Our target was a RidA family protein from Spirosoma utsteinense, and our binder was an antibody Fv.

Target sequence: MSEFLFIWFQMTFIETPNAPVPGGHYSQAVVHNGLVYLSGILPITPAGEKLNDATVVQQTEQILANLDAILDEAGSQRDKVLKVSIFIADITAWSAVNQVYAQFFGDHRPARSVVPCSTLHYGFGIELEAVAAV

Starting design: VH: QVQLQESGPGLVKPSETLSLTCTVSGGSEFFEFDLFTWIRQSPGKGLEWIGHIFYNGNTGYNPSLKSRLTISIDTSKTQFSLKLSSVTAADTAIYYCVRIDVEDAEFIWGQGTMVTVSS VL: DIQMTQSPSSLSASVGDRVTITCQASQDIISQVNWYQQKPGKAPKLLIYDASFLQTGVPSRFSGSGSGTDFTFTISSLQPEDIATYFCQHLSSSTSAFGGGTKVEIK

In silico complex, binder last:
């Protein structure tokens, strides 16, 4: 019983070399109460290459690869994603982003918000954050 | 299916205001970021973007027309409109309205309406 | 102001030929280019969006590529029904511009 209660109250801070090292005071994700809270994911490779000059599709592909890597380290997977928030610098690019996004999730349909915003960090076209179950 | 229909006068006198309305019918769900566009084509010529308006009222205008141009939307009537002031013969063209559903990459064009600027 | 320079303005090719049309943007537009087909008396039809995505229902002989300022549209094997004028377009939330068009004919 006490071991069960300890597991439910423990925070686990996710760090994997298969996703970009955090550039500030945050974790790649935090796991608590069976939920994974992911930080905003930018189109940066695990080696630190910023894809700000790449197409918005290539940026989206890198974000989703980072998402997979962080989910895997957290003991989750893409079909356990509950909510996605997508921040997009130009909403007219959404059709192309959505092609990649929809193919990635397949039949799984997380709750979703798409938010047009001003300039993202480093001139990126897209940023994504998510919540998933373990 | 969603359909777009341009309406307005086919003949406008020089120096007056060209006014067109696009009516959207066919009962489709609109997203806040759907884009409603005016495009024109002079006879035998290329396409010219006039401007667009998002469902939320935000606009983008062609810089060459901006000083004479107003695009507006009436979401309760599912209509959007074009007003182009101080017209000349150079404004004679076929005018198209276009709805762009950015979610599904769906581009729906009206049939086009010919507008002639002549005394 | 963004300008799209499209070339050639016209071309003639035989059925089965590979056809290539180019557009150059006056500044970096990443991949924000659409390609349209317009047949006489008809409104334009979207073929490709965001430089390389094929629209639903468009034959696979049509393709697009490029990023930055230089964009290419290709018909891999020209068919008789592909006689049309083709246009590139830059589209963003704030602005848009069309290329001058390319009239494609069959010889």
């Amino acid at each position: 019983m006490s071991e069960f209660l300890f597991i439910w109250f423990q925070m686990t801070f996710i760090e994997t070399p298969n996703a970009p090292v955090p550039g500030g005071h945050y974790s790649q994700a935090v796991v608590h109460n069976g939920l994974v809270y992911l930080s905003g994911i930018l189109p940066i490779t695990p080696a630190g290459e910023k894809l700000n000059d790449a197409t918005v599709v290539q940026q989206t592909e890198q974000i989703l690869a980072n998402l997979d890597a962080i989910l895997d380290e957290a003991g989750s997977q893409r079909d356990k994603v509950l909510k996605v928030s997508i921040f997009i610098a130009d909403i007219t690019a959404w059709s192309a982003v959505n092609q990649v996004y929809a193919q990635f999730f397949g039949d799984h349909r997380p709750a979703r918000s798409v938010v047009p915003c001003s300039t993202l960090h480093y001139g990126f076209g897209i940023e994504l954050e998510a919540v998933a179950a373990v | 299916q969603v359909q777009l229909q341009e309406s307005g006068p086919g003949l406008v006198k020089p120096s007056e205001t060209l006014s067109l309305t696009c009516t959207v019918s066919g009962g489709s769900e609109f997203f806040e970021f759907d884009l409603f566009t005016w495009i024109r084509q002079s006879p035998g010529k290329g396409l010219e973007w006039i401007g667009h308006i998002f469902y939320n009222g935000n606009t983008g205008y062609n810089p060459s027309l901006k000083s004479r141009l107003t695009i507006s939307i009436d979401t309760s009537k599912t209509q959007f409109s074009l007003k182009l002031s101080s017209v000349t013969a150079a404004d004679t063209a076929i005018y198209y309205c276009v709805r762009i559903d950015v979610e599904d990459a769906e581009f729906i064009w009206g049939q086009g309406t010919m507008v002639t600027v002549s005394s | 102001d963004i300008q799209m320079t499209q070339s050639p303005s016209s071309l003639s090719a035989s059925v089965g030929d590979r056809v290539t049309i180019t557009c150059q943007a006056s500044q970096d537009i990443i991949s924000q280019v659409n390609w349209y087909q317009q047949k006489p008396g008809k409104a334009p039809k979207l073929l490709i969006y965001d430089a390389s995505f094929l629209q639903t229902g468009v034959p696979s002989r049509f393709s697009g590529s490029g990023s930055g300022t230089d964009f290419t549209f290709t018909i891999s094997s020209l068919q008789p029904e592909d006689i049309a004028t083709y246009f590139c377009q830059h589209l963003s939330s704030s602005t848009s511009a069309f290329g001058g068009g390319t009239k494609v004919e069959i010889k």

The site centred on a helical stretch of the target from Ile91 to Gln99, with Asp90 just before it. Arg112 and Val114 contributed from a strand, and Thr55 and Val57 from a loop running into another helix. In the starting model, the heavy chain covered the Ile91 and Arg112 side, while the light chain reached Thr55, Val57, Asp90, Thr92, Ala96 and Gln99. Both met Ser95.

I'll label binder residues heavy or light, numbering them sequentially along each chain. All structures and binding outcomes here were computed, and none was checked by experiment.

## Trial 1: heavy E103Q, light F53Y

For heavy E103Q with light F53Y, the prediction came down to a large setback. Heavy Glu103, in CDR-H3, had formed a salt bridge with target Arg112 and hydrogen bonds with Trp94 and Asn98. Glutamine, similar in size but uncharged, lost all of these and merely rested against Trp94. In CDR-L2, light Tyr53 kept the phenylalanine's contacts with target Val57 and Gln99 but lost Ala96. The missing charge seemed the likelier cause, although the two mutations were not tested separately. The starting design stayed in place.

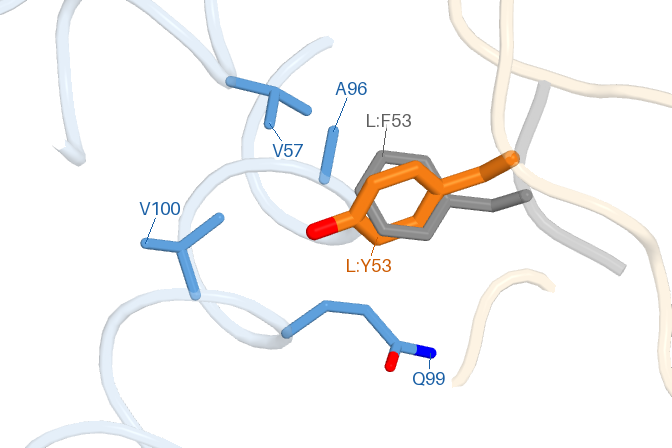
Light F53Y is shown with the old side chain in gray, the new one in orange, and target Val57, Ala96, Gln99 and Val100 in blue. These views use one predicted model apiece and draw its polar contacts as dashes; only those that persist from model to model count as bonds in the text.

## Trial 2: heavy V102L

Heavy V102L was expected to improve binding. The valine in CDR-H3 had held target Ser95 through backbone hydrogen bonds. Leucine kept those and, being one carbon longer, also packed against target Ile91 and Thr92. Nearby, heavy Phe33 shifted from target Pro116 to Trp94 and Val114, and heavy Phe54 picked up Thr92. A fuller nonpolar cover over the helix probably explained the gain, and this design became the running best.

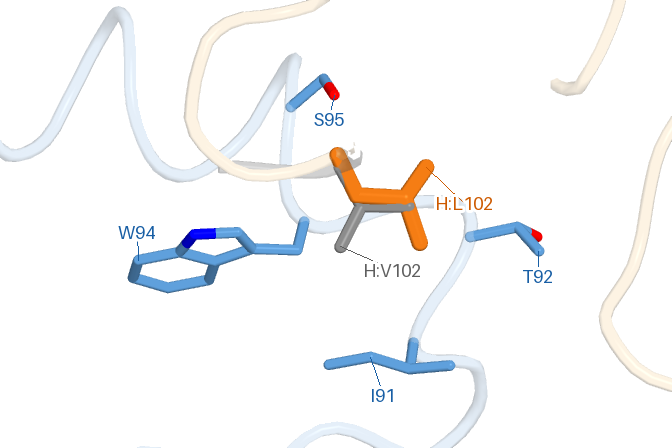
Heavy V102L is shown with target Ile91, Thr92, Trp94 and Ser95.

## Trial 3: heavy E32W, E103Y

Predicted binding with heavy E32W and E103Y worsened sharply. Heavy Glu32, in CDR-H1, had made no stable contact, whereas heavy Glu103 had engaged target Trp94, Asn98 and Arg112. The variant could not be placed reliably on the target, so there were no new contacts to read. Losing the carboxylate beside Arg112 was again a plausible cause, though the bulky tryptophan may have contributed. Neither mutation was kept.

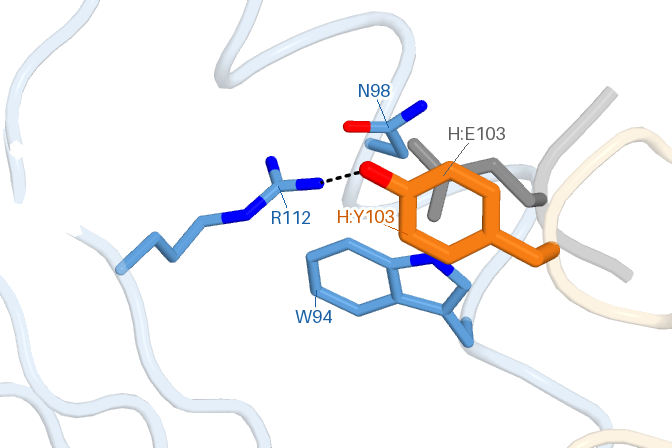
Heavy E103Y is shown with target Trp94, Asn98 and Arg112.

## Trial 4: heavy F33H, G60A

The computed outcome of heavy F33H with G60A was no real change in binding. Heavy Phe33, in CDR-H1, had lain against target Ile91, Trp94 and Val114. Histidine touched Ile91 and Pro116 and hydrogen-bonded to the Val114 backbone, perhaps making up for its smaller nonpolar surface. Heavy position 60 had no lasting target contact either way. Heavy Phe54 lost target Thr92, and heavy Leu102 lost one bond to Ser95. The running best was unchanged.

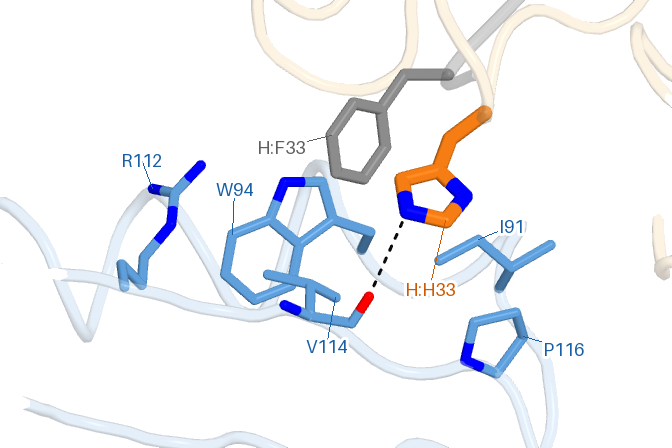
Heavy F33H is shown with target Ile91, Trp94, Arg112, Val114 and Pro116.

## Trial 5: heavy E32Y, F54Y

On this prediction, heavy E32Y with F54Y made binding weaker. Heavy Tyr32 reached target Pro116, giving that position a contact it had lacked. In CDR-H2, however, heavy Phe54 had covered target Ile91 and Thr92, and tyrosine retained only Ile91. Heavy Leu102 also lost a backbone bond to target Ser95, and light Tyr49 slipped off Ala96. The added hydroxyl at heavy 54 may have suited this largely nonpolar patch poorly, but either mutation could have been responsible. Both were dropped.

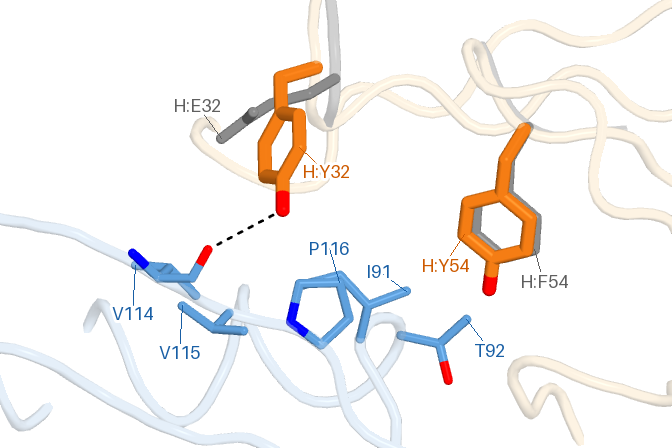
Heavy F54Y and E32Y are shown with target Ile91, Thr92, Val114, Val115 and Pro116.

## Trial 6: heavy F33H, light Q32R

One would have expected the variant with heavy F33H and light Q32R to bind about as tightly as the running best. In CDR-L1, light Gln32 had hydrogen-bonded to target Asp90, and arginine packed against that residue and formed a salt bridge. Heavy His33 again traded packing on target Trp94 and Val114 for Pro116 and a bond to the Val114 backbone. Target Thr92 gained a bond from the light Leu91 backbone but lost heavy Phe54. So a new salt bridge came with no net gain, possibly because pairing charges costs them some of their hydration. Neither mutation went forward.

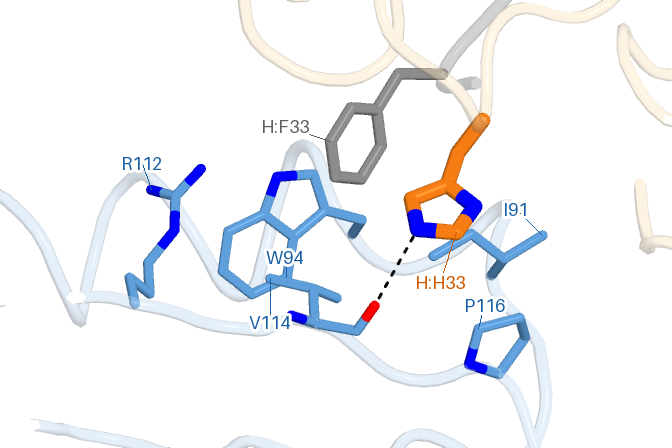
Heavy F33H is drawn beside target Ile91, Trp94, Arg112, Val114 and Pro116.

## Trial 7: light S92T

For light S92T, the prediction amounted to a neutral change. Serine at this CDR-L3 position only grazed target Asp90 and Thr92, and threonine did the same, so its extra methyl group apparently found little to do. Light Gln32 lost its bond to target Asp90 and heavy Phe54 its contact with Thr92, at no evident cost. The serine stayed.

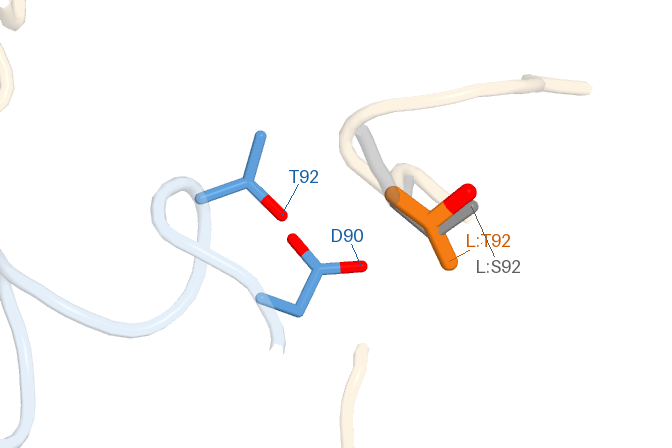
Light S92T is shown with target Asp90 and Thr92.

## Trial 8: heavy F33I, light Y49N

Heavy F33I with light Y49N was expected to weaken binding. Heavy Ile33 kept target Ile91 but lost Trp94 and Val114. Light Tyr49, a framework residue, had lain across target Ser95 and Ala96 and hydrogen-bonded to Gln99, while the shorter asparagine offered only a bond to Ser95. Other contacts came and went, with new hydrogen bonds from light Ser31 and Gln32 to target Val56 and Thr92, respectively. These apparently could not replace the surface of two aromatic rings, and the pair was discarded.

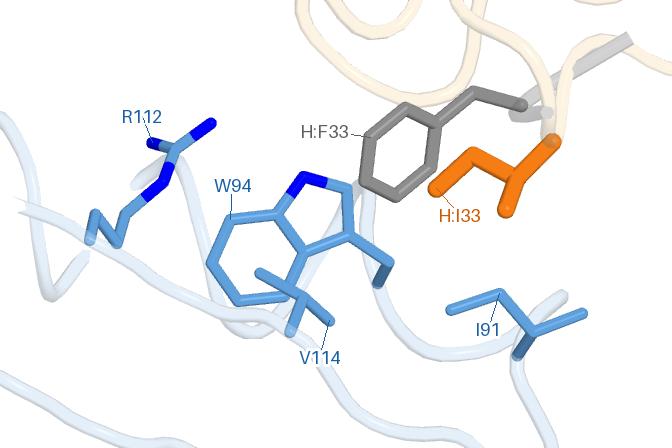
Heavy F33I is shown with target Ile91, Trp94, Arg112 and Val114.

## Trial 9: heavy F54W

Modelled binding with heavy F54W worsened. Tryptophan sat against target Ile91 and Thr92 just as phenylalanine had, so the contacts did not explain the loss. Together with the earlier tyrosine variant, this suggested that the position preferred a compact ring with no polar group. Phenylalanine was retained.

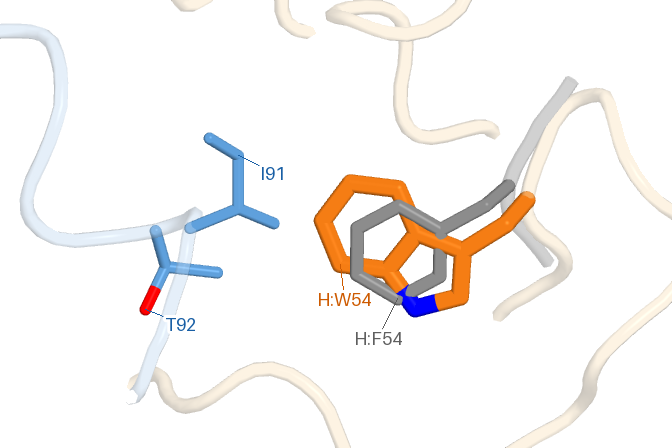
Heavy F54W is shown with target Ile91 and Thr92.

## Trial 10: heavy F33H, light V33L

The predicted outcome of heavy F33H with light V33L was essentially unchanged binding. Of the phenylalanine's partners, target Ile91, Trp94 and Val114, histidine kept only Val114, and heavy Phe54 again lost Thr92. Neither residue at light 33 had a steady hold on the target. Histidine had now appeared in three neutral pairs, this time without its hydrogen bond, so its flat ring may have mattered more than that bond. The running best stood.

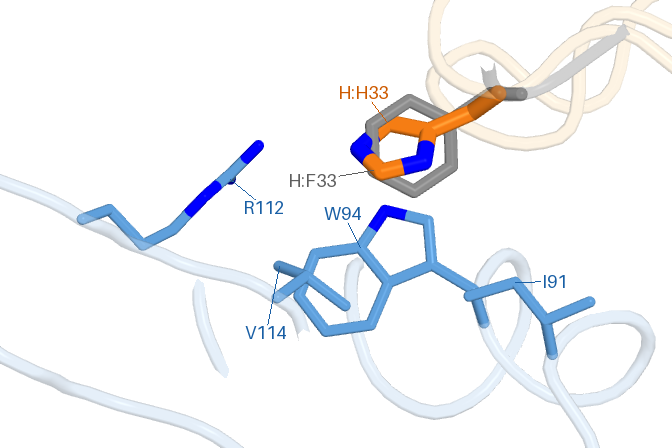
Heavy F33H is shown with target Ile91, Trp94, Arg112 and Val114.

## Trial 11: heavy F36L, D104N

On this prediction, heavy F36L with D104N made binding stronger. Neither position, in CDR-H1 and CDR-H3 respectively, made a stable target contact before or after, so the contacts offered no explanation. A smaller side chain at heavy 36, or one less negative charge beside heavy Glu103, might have helped the loops settle. Both mutations entered the running best.

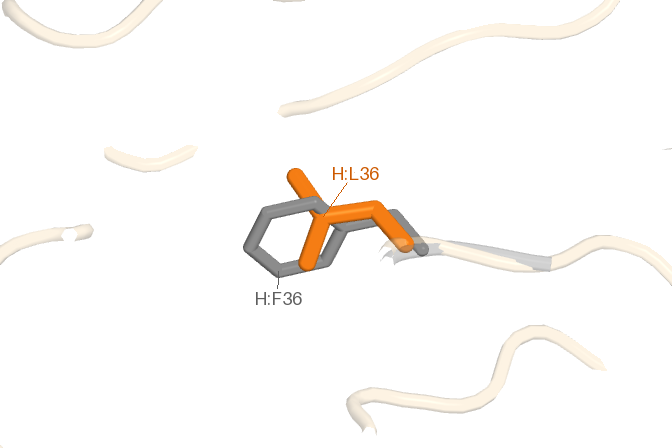
Heavy F36L is shown with no target residue near enough to be drawn.

## Trial 12: heavy L102K

One would have expected the heavy L102K variant to bind far more weakly than the running best. Leucine had packed against target Ile91 and Thr92 while its backbone bonded to Ser95. With lysine, no trustworthy arrangement of the complex emerged. Since valine and leucine had both been accommodated, the likely problem was burying a charge against a largely nonpolar surface. Leucine stayed.

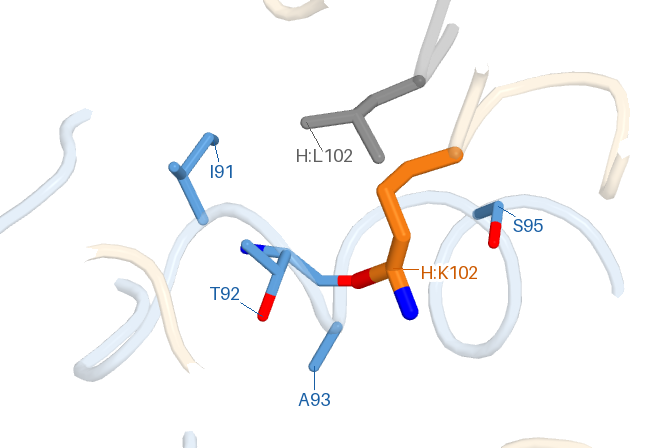
Heavy L102K is shown with target Ile91, Thr92, Ala93 and Ser95.

## Trial 13: heavy L35V, light I30K

For heavy L35V with light I30K, the computed verdict was an improvement. Light Ile30, in CDR-L1, had touched only target Thr55. Lysine stretched along Asp53, Ala54 and Thr55 and hydrogen-bonded to the Asn52 backbone. A long, positive side chain plausibly suited this polar loop with its aspartate. Heavy 35 only brushed target Thr92 in either form, though an indirect contribution could not be excluded.

Elsewhere, heavy Leu102 gained target Trp94 but lost one bond to Ser95, and the light Ser93 backbone gained a bond to target Thr92. Heavy Glu103 gave up a bond to target Asn98, and light Tyr49 lost Ala96. Both mutations were carried forward.

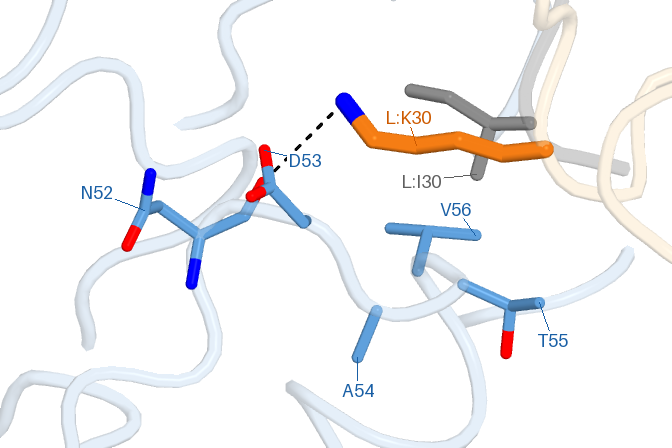
Light I30K is shown with target Asn52, Asp53, Ala54, Thr55 and Val56.

## Trial 14: light S92Y, S93N

Light S92Y with S93N was expected to weaken binding. Despite its size, light Tyr92 only skimmed target Asp90 and Thr92, as serine had. Light Ser93 had bonded to both through its backbone, and asparagine kept only Asp90. Light Lys30 also lost target Ala54, although heavy Glu103 regained its bond to Asn98. The larger side chains may have nudged the CDR-L3 backbone out of position. Both serines were kept.

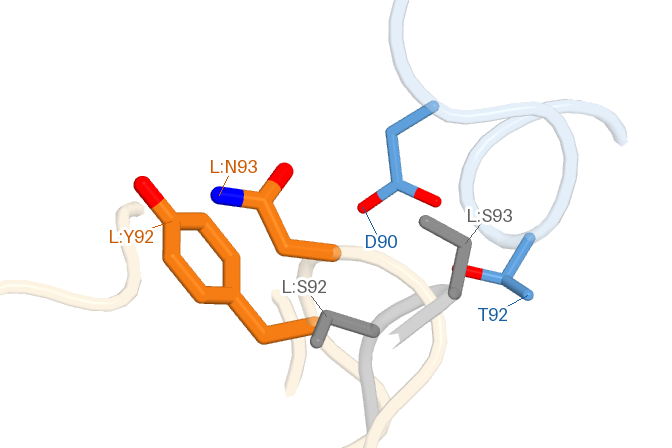
Light S93N and S92Y are shown with target Asp90 and Thr92.

## Trial 15: heavy A105V, F107Y

Predicted binding with heavy A105V and F107Y improved. In CDR-H3, heavy 105 made only glancing contact with target Ser95 as either alanine or valine, and heavy 107 had no persistent contact with either ring. Heavy Glu103 lost its backbone bond to target Asn98, so the contacts did not account for the gain. Better internal support for the loop was one possibility. Both mutations were kept.

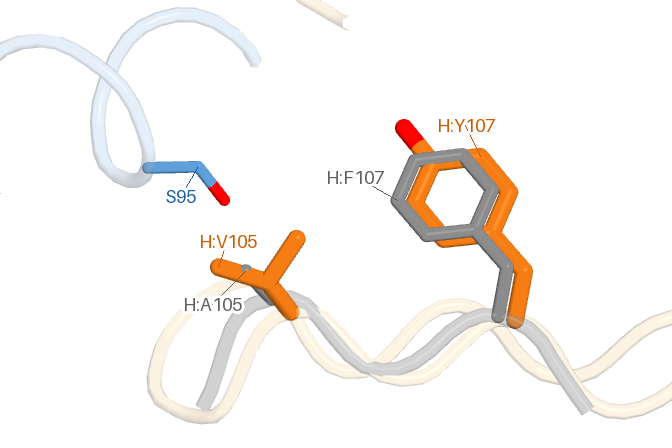
Heavy A105V and F107Y are shown with target Ser95.

## What the predictions favored

That last design was the best overall, with a confidently modelled interface and far better predicted binding than the start. It carried heavy L35V, F36L, V102L, D104N, A105V and F107Y, together with light I30K.

Final design: VH: QVQLQESGPGLVKPSETLSLTCTVSGGSEFFEFDVLTWIRQSPGKGLEWIGHIFYNGNTGYNPSLKSRLTISIDTSKTQFSLKLSSVTAADTAIYYCVRIDLENVEYIWGQGTMVTVSS VL: DIQMTQSPSSLSASVGDRVTITCQASQDIKSQVNWYQQKPGKAPKLLIYDASFLQTGVPSRFSGSGSGTDFTFTISSLQPEDIATYFCQHLSSSTSAFGGGTKVEIK

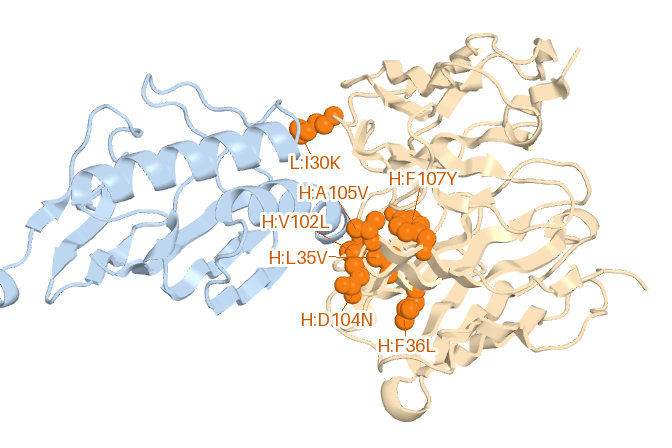
The final complex is shown with the target in pale blue, the binder in pale orange, and side chains that differ from the start as orange spheres.

So what did this target want? At the centre, the predictions favored leucine at heavy 102, over target Ile91, Thr92 and Trp94, next to glutamate at heavy 103, paired with target Arg112. Around them they favored compact rings: phenylalanine at heavy 54, and phenylalanine or histidine at heavy 33.

On the light chain, they favored aromatic residues at 49 and 53 along the target helix, lysine at 30 against the Asp53 loop, and small residues at 92 and 93, where the backbone met target Asp90 and Thr92. Glutamine or arginine at light 32 could serve as a partner for Asp90. Gains also came from heavy loop positions with little or no target contact. Most mutations arrived in pairs, so the clearest single-position evidence was for heavy 102 and 54.

The predictions argued against putting a positive charge at heavy 102, removing the negative one at heavy 103, enlarging heavy 54 or the two CDR-L3 serines together, and giving up the rings at heavy 33 and light 49 together.